The surface this binder covers on the bacterial damage-inducible protein DinB is mostly helical, flanked by loops, and mixes histidines and aromatic side chains with charged ones. The binder is a 67-residue minibinder with three helices. Nothing here has been assayed: the structures and all effects on binding are a model's predictions.

Target sequence: MTLPDLLDAWRTNNAVNLRLLGLCPDVAFELKPGKGKTIRSNWVHIVGVRRSHLEESFRREAAAIPKLDWKMASREEIRSALEVSCELSCLLFEKLDAKPTRWTAAKFFGYSVAHEAHHRSQIKVALRLGGAELSDEEMFSLWNWPKL

Starting binder: MDEDDFNPAEQRFIAALKRYHDAFEVKGDDDEAQAAYDEMSALQRAAFESSSDPDALEDLLFKYLAV

This is the structural model for those sequences.
């Protein structure tokens, strides 16, 4: 997988995040997938993990990611933080591609996408259990990656 | 890996990281998760800069943040 193709796929993964975020009504941000974290805290966690992985090699860039409050972060704050952190994570993929560690760019990409898909799944379950289940059309829109 | 293999700065970071995992993943306690994440974030640089085995520290970071 070439670096440009990897970065395109990473940005597409983030486009899925942004689309799902837009499908979460404001009143739904407090919903939980049964036991566990709210929809809001799942979004904040995704950004927090991206920031933590940037801290060592890209400290100034990590500090530029908008800080999110676990209880109060708004949709707009989360959207902005996802956009900023997505682009800054490209620096880490570029670094790993140029100088691999025991983490190759491809391995870290797969890990990161899987991790965020895990949290998107919890968000979708919370929406369903809370009476805001995605329609079939909305659900399928998250999977139409060639159009995202 | 046990605390005996980590220096005091690493131990403080690992403790905050474990506290974050417990607050976020196990309890679903947003106030505690916020506090633990902020503490972990504040301790991260000192832990990694002082580490004689940053790969071992990184493994714990990935382990506790992946949930």
């Amino acid at each position: 997988m070439t670096l440009p193709d990897l970065l395109d796929a990473w940005r597409t993964n983030n486009a899925v995040n942004l689309r799902l975020l837009g499908l979460c009504p404001d009143v739904a941000f407090e919903l939980k997938p049964g036991k566990g974290k709210t929809i809001r805290s799942n979004w904040v966690h995704i950004v927090g993990v991206r920031r933590s992985h940037l801290e060592e090699s890209f400290r100034r860039e990590a500090a530029a990611i908008p800080k999110l409050d676990w209880k109060m972060a708004s949709r707009e704050e989360i959207r902005s933080a996802l956009e900023v952190s997505c682009e800054l994570s490209c620096l880490l993929f570029e670094k790993l591609d140029a100088k691999p560690t025991r983490w190759t760019a491809a391995k870290f990409f797969g890990y990161s996408v899987a991790h965020e898909a895990h949290h998107r799944s919890q968000i979708k379950v919370a929406l369903r259990l809370g009476g805001a289940e995605l329609s079939d059309e909305e659900m399928f829109s998250l999977w139409n990656w060639p159009k995202l | 890996m046990d605390e005996d293999d980590f220096n005091p700065a690493e131990q403080r970071f690992i403790a905050a990281l474990k506290r974050y995992h417990d607050a976020f993943e196990v309890k679903g306690d947003d106030d505690e998760a916020q506090a633990a994440y902020d503490e972990m974030s504040a301790l991260q640089r000192a832990a990694f800069e002082s580490s004689s085995d940053p790969d071992a520290l990184e493994d714990l970071l990935f382990k506790y943040l992946a949930v």

Each mutant is compared with the baseline, the best design so far. Mutated positions always belong to the binder, and because mutations come in threes, explanations are inferences.

Does the mutant with Y to V at position 20, G to A at 28 and A to L at 66 retain less affinity than the baseline?

Result: Yes, far less is predicted. In the binder's first helix, Y20 hydrogen-bonds to target H45 and rests against target W70; the small valine keeps neither contact. New packing by A28 on target G36, and by L66 on target Y111 and H115, apparently cannot compensate.

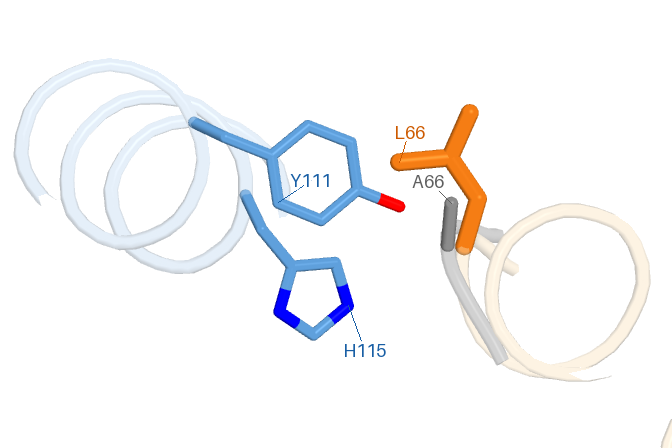
A to L at position 66 beside target Y111 and H115, with old side chains gray, new ones orange and target residues blue. In every panel, a dashed line is a polar contact in that particular model; the description keeps to bonds found in a majority of the models.

Do A to V at position 33, D to E at 38 and Q to S at 44 undermine the baseline's binding?

Result: No, predicted binding keeps pace. In the second helix, V33 still touches target W70, E38 loses the salt bridge to target K67, and S44 trades hydrogen bonds with target S52 and E56 for one with R59. These positions seem tolerant, and the baseline stands.

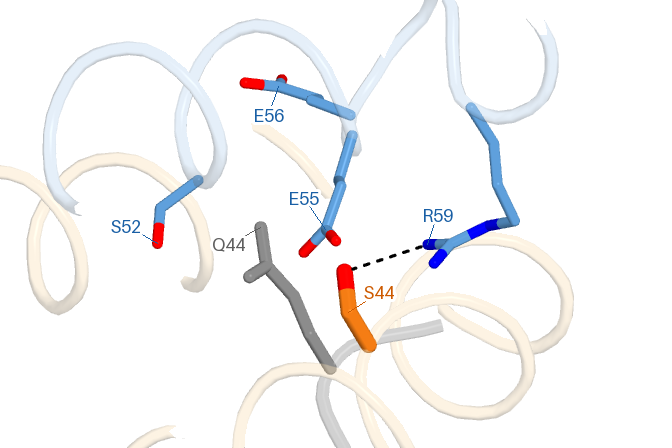
Q to S at position 44, with target S52, E55, E56 and R59.

What follows for binding from F to M at position 24, E to K at 25 and G to S at 28?

Result: Reduced predicted binding. Methionine reaches target W70 but leaves target S41 and H119, which the flat ring touched. K25 replaces an acid paired with target K37 by a like charge, and the contact disappears, although the backbone of S28 bonds to that lysine.

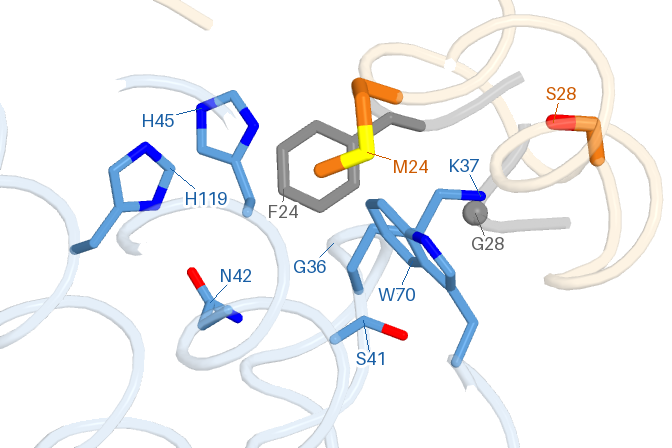
F to M at position 24 and G to S at 28, with target K37, H45, W70 and H119.

Would D to E at position 38, Q to N at 44 and D to E at 55 be a gain or a loss?

Result: Neither, as modelled. Position 38 again releases target K67, and N44 turns to target R59, as serine did. In the third helix, E55 preserves the charge and the salt bridge to target R102.

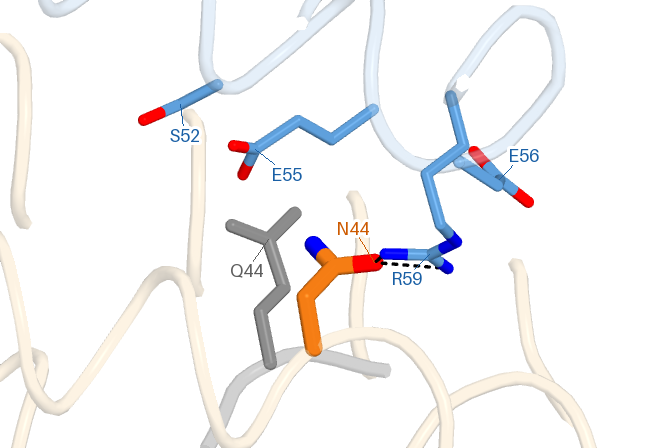
Q to N at position 44, with target S52, E55, E56 and R59.

How do Q to L at position 34, R to W at 45 and D to Q at 59 alter the interaction?

Result: The predicted interaction is greatly diminished. Leucine still packs against target W70 but cannot hydrogen-bond to its backbone, and neutral Q59 gives up a salt bridge with target R102. W45 removes a like-charge pairing with target R59, evidently without making up the difference.

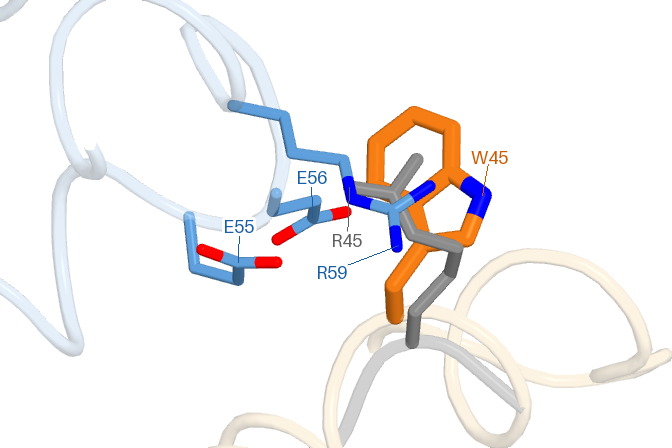
R to W at position 45, with target E55, E56 and R59.

Is it true that E to L at position 25, S to T at 41 and A to L at 66 leave binding unaffected?

Result: No, binding is expected to drop. L25 cannot form the salt bridge to target K37, and T41 loses the hydrogen bond to target R51. L66 again adds packing on target Y111 and H115, which may not repay those polar losses.

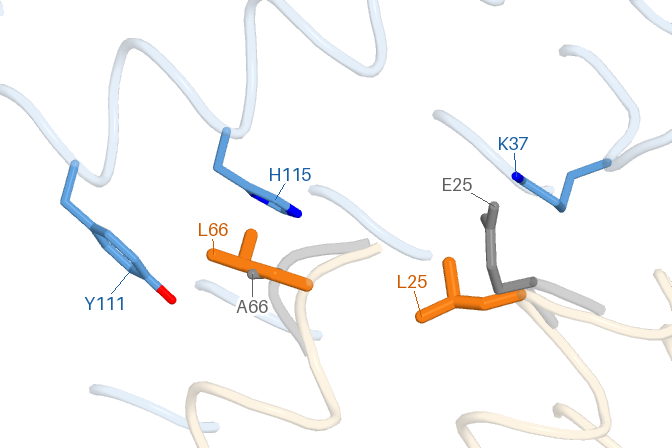
A to L at position 66 and E to L at 25, with target K37, Y111 and H115.

Does the mutant with Y to S at position 37, D to L at 59 and L to F at 65 retain less affinity?

Result: No, predicted affinity is about the same. S37 abandons target G48 and W70, and L59 loses the salt bridge to target R102. F65 spreads across target G48, V49 and S52, perhaps replacing some of the tyrosine's packing.

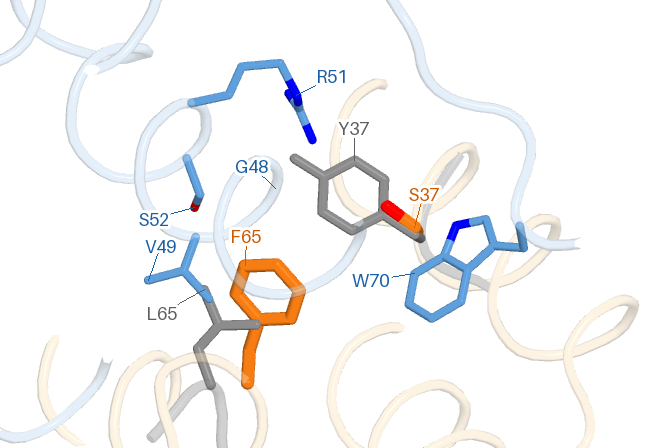
L to F at position 65 and Y to S at 37, with target G48, V49, S52 and W70.

Do D to N at position 53, L to F at 65 and A to F at 66 undermine the baseline's binding?

Result: No, the mutant keeps pace in the model. Loop position 53 has no lasting contact either way. The new rings cover target V49, S52 and their neighbours, but binder Y37, S41 and Q44 lose hydrogen bonds, possibly cancelling the benefit.

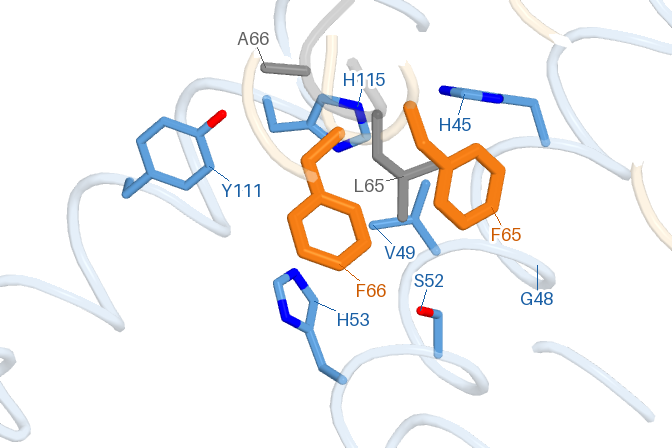
L to F at position 65 and A to F at 66, with target V49, S52, H53 and Y111.

What follows for binding from F to L at position 48, L to R at 65 and A to E at 66?

Result: Sharply reduced predicted binding. L48 still touches target E56, but R65 loses the packing on target V49 and the backbone bonds to target H45 and H115. E66 hydrogen-bonds to target H53 and Y111, yet putting charges beside this partly nonpolar patch may be costly.

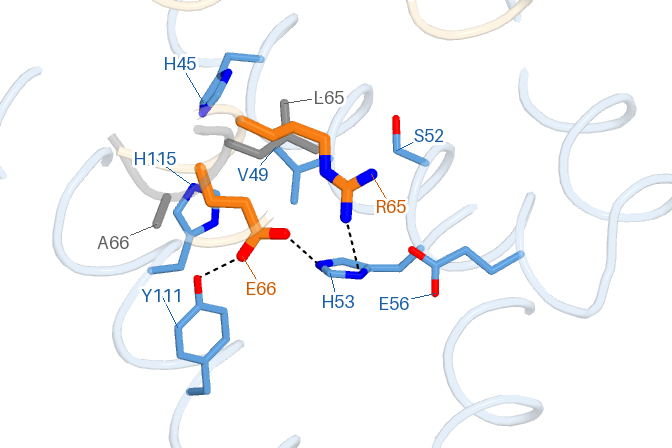
A to E at position 66 and L to R at 65, with target H45, V49, H53 and Y111.

Would F to L at position 24, E to M at 58 and V to K at 67 be a gain or a loss?

Result: A large predicted loss. Like methionine, L24 misses target S41 and H119. M58 exchanges a salt bridge with target R102 for packing on E56, and the backbone at 67 switches from target H119 to K37. Binder Q34 also loses its bond to target W70.

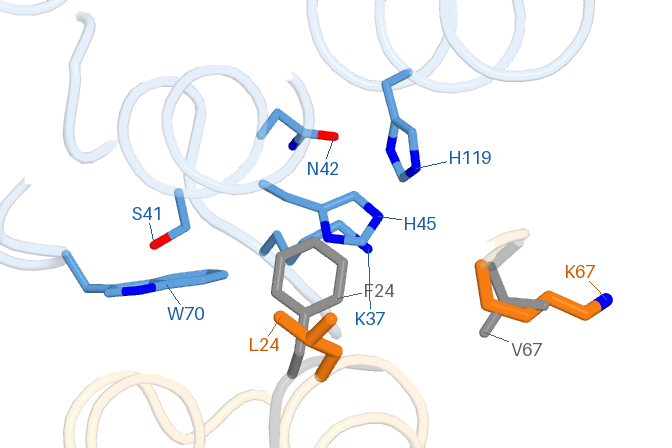
F to L at position 24 and V to K at 67, with target K37, S41 and H119.

How do Y to F at position 20, R to E at 45 and L to T at 65 alter the interaction?

Result: The modelled interaction is diminished. F20 keeps the ring's packing but lacks the hydroxyl that bonds to target H45. T65 keeps its backbone bonds but slips off target V49. E45 gains a salt bridge with target R59, apparently too little to compensate.

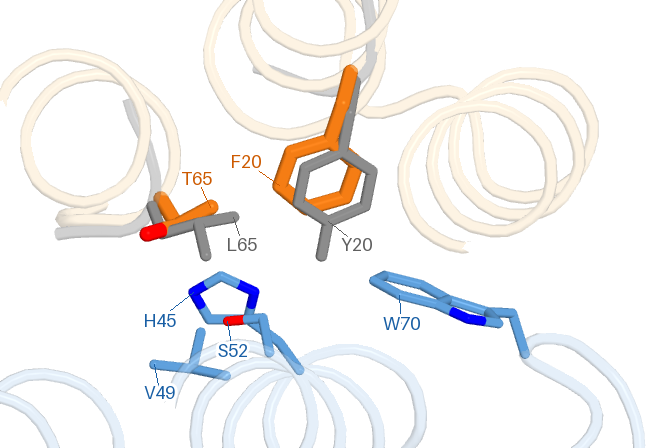
L to T at position 65 and Y to F at 20, with target H45, V49 and W70.

Is it true that Q to S at position 34, R to D at 45 and E to M at 58 leave binding unaffected?

Result: No, predicted binding drops steeply. The shorter S34 makes no hydrogen bond to the backbone of target W70, and M58 again forfeits target R102. D45 pairs with target R59 but also sits near the like charge of target E55.

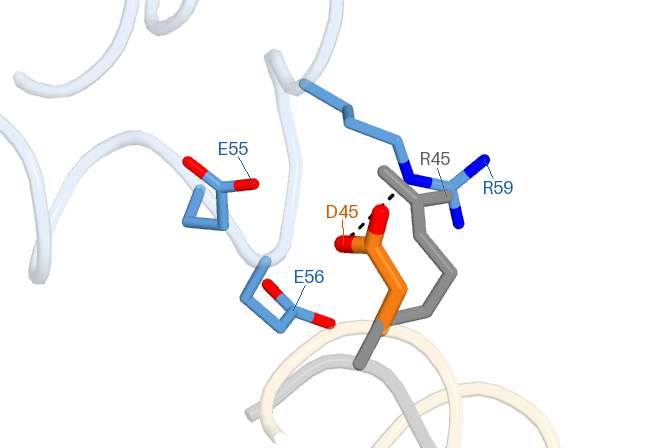
R to D at position 45, with target E55, E56 and R59.

Does the mutant with Y to I at position 37, F to Y at 48 and D to N at 55 retain less affinity?

Result: Yes, far less in the model. I37 touches only target G48, Y48 stays on target E56, and N55 hydrogen-bonds to target R102 without the salt bridge. Binder Q44 also loses hydrogen bonds. Since an earlier mutant tolerates serine at 37, the missing tyrosine is an incomplete explanation.

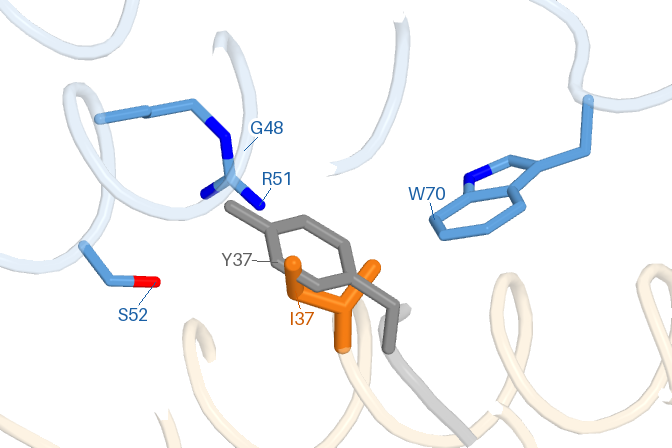
Y to I at position 37, with target G48, R51, S52 and W70.

Do E to D at position 25, D to E at 31 and L to T at 65 undermine the baseline's binding?

Result: No, they are predicted to build on it, and this mutant becomes the baseline. The shorter D25 keeps its salt bridge to target K37 and now packs against it, while E31 touches target K71 without its former bridge. T65 this time holds target V49 as well as H45 and H115, and the backbone of binder A66 gains a bond to target H115. A snugger fit at both spots may explain the gain.

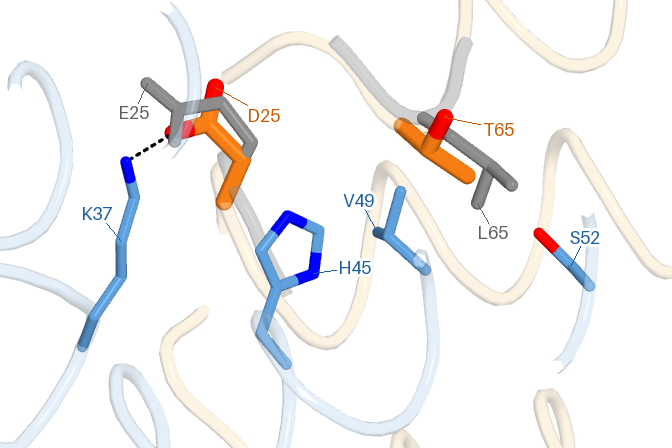
L to T at position 65 and E to D at 25, with target K37, H45 and V49.

What follows for binding from E to R at position 58, F to A at 62 and T to L at 65?

Result: Essentially unaltered predicted binding. Reversing the charge at 58 moves its salt bridge from target R102 to E56. A62 gives up target H53 and F108 but still touches W103 and Y111, and L65 makes the same contacts as threonine.

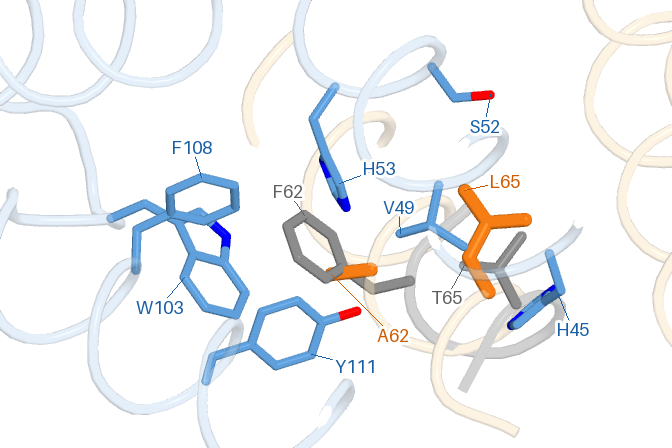
T to L at position 65 and F to A at 62, with target V49, H53, W103 and Y111.

Would E to D at position 31, D to L at 59 and F to H at 62 be a gain or a loss?

Result: A predicted loss. D31 regains its salt bridge to target K71, L59 drops the one to target R102, and H62 leaves target F108 while hydrogen-bonding to Y111. Leucine at 59 is tolerated earlier, so the cause is unclear; binder T65 and A66 losing contact with target V49 and H115 may contribute.

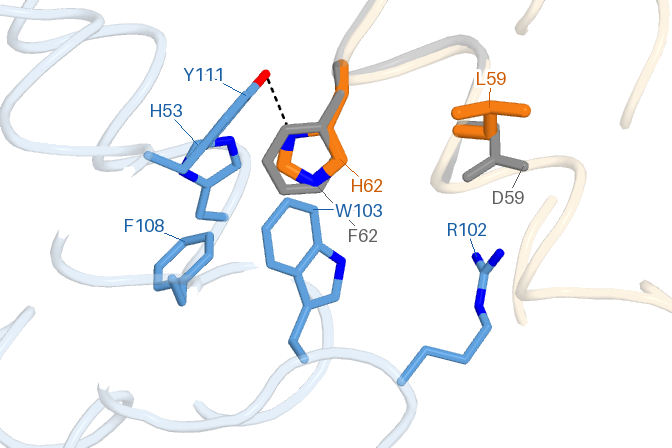
F to H at position 62 and D to L at 59, with target R102, F108 and Y111.

How do E to R at position 58, L to R at 61 and F to A at 62 alter the interaction?

Result: The predicted interaction is enhanced, and this mutant becomes the baseline. Both arginines form salt bridges with target E56. R58 also lies against target T101 and W103, while R61 keeps leucine's packing on target S52 and H53 and adds a hydrogen bond to H53. A62 again touches target W103 and Y111. R58 and A62 earlier only draw level, which points to R61, though that mutant also changes position 65.

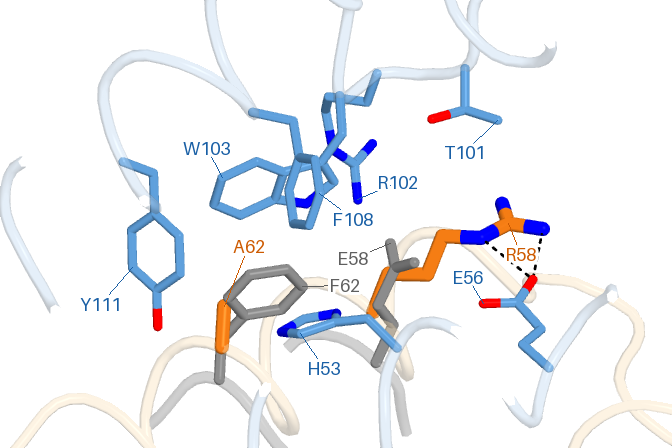
F to A at position 62 and E to R at 58, with target H53, E56, W103 and Y111.

Is it true that E to W at position 31, S to Q at 41 and R to Y at 58 leave binding unaffected?

Result: No, binding is expected to fall sharply. Y58 keeps target W103 but, being uncharged, cannot form the salt bridge to target E56. Q41 loses serine's hydrogen bond to target E55. Packing by W31 on target K71 seems a poor exchange.

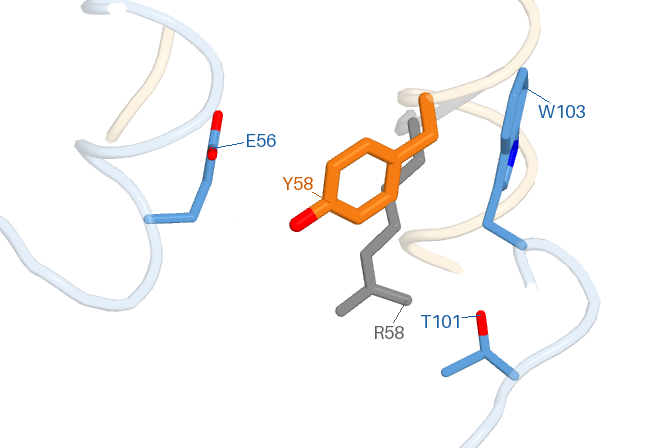
R to Y at position 58, with target E56, T101 and W103.

Does the mutant with Y to D at position 37, D to E at 38 and A to V at 62 retain less affinity?

Result: No, predicted affinity is about the same, and the baseline stays. D37 replaces the tyrosine's contacts with a salt bridge to target R51, plausibly an even trade. E38 makes no lasting contact, and V62 touches target W103 and Y111 as alanine does.

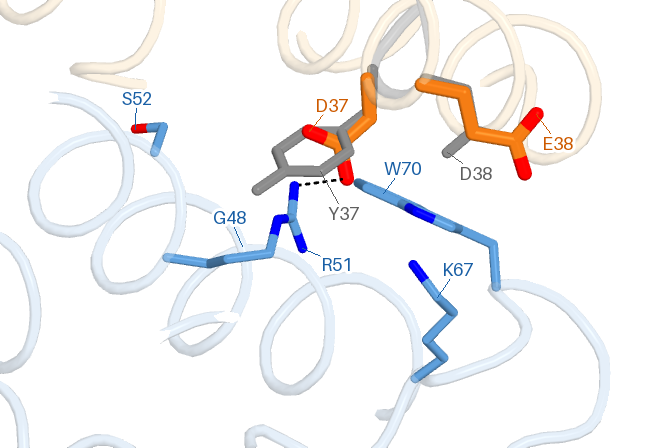
Y to D at position 37 and D to E at 38, with target G48, R51, K67 and W70.

The best design carries D25, E31 and T65 from one mutant and R58, R61 and A62 from another. It is predicted to bind far better than the start, with a confidently modelled interface.

Final binder: MDEDDFNPAEQRFIAALKRYHDAFDVKGDDEEAQAAYDEMSALQRAAFESSSDPDALRDLRAKYTAV

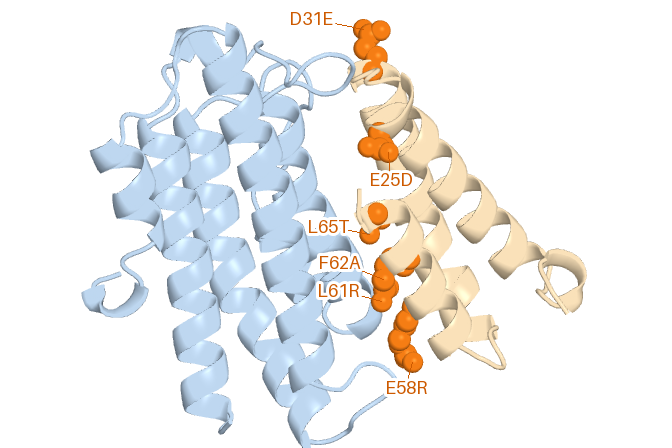
The final complex, with the target pale blue, the binder pale orange and side chains that differ from the start as orange spheres.

For this target, the predictions favor aromatic rings in the binder's first helix: tyrosine at 20, with its hydroxyl on target H45, and phenylalanine at 24, reaching target H119. They favor an acid at 25 for target K37, glutamine at 34 for the backbone of target W70, and a small serine at 41. In the third helix, they favor arginines at 58 and 61 around target E56, a small residue at 62, and an uncharged one at 65 that touches target V49 while its backbone bonds to target H45 and H115. Binder positions 37, 38 and 44 appear more flexible.

Although no mutation is tested alone, the predictions argue against uncharged replacements at 58, a pair of charges at 65 and 66, and giving up the polar contacts at 20, 25 or 34 for extra packing elsewhere.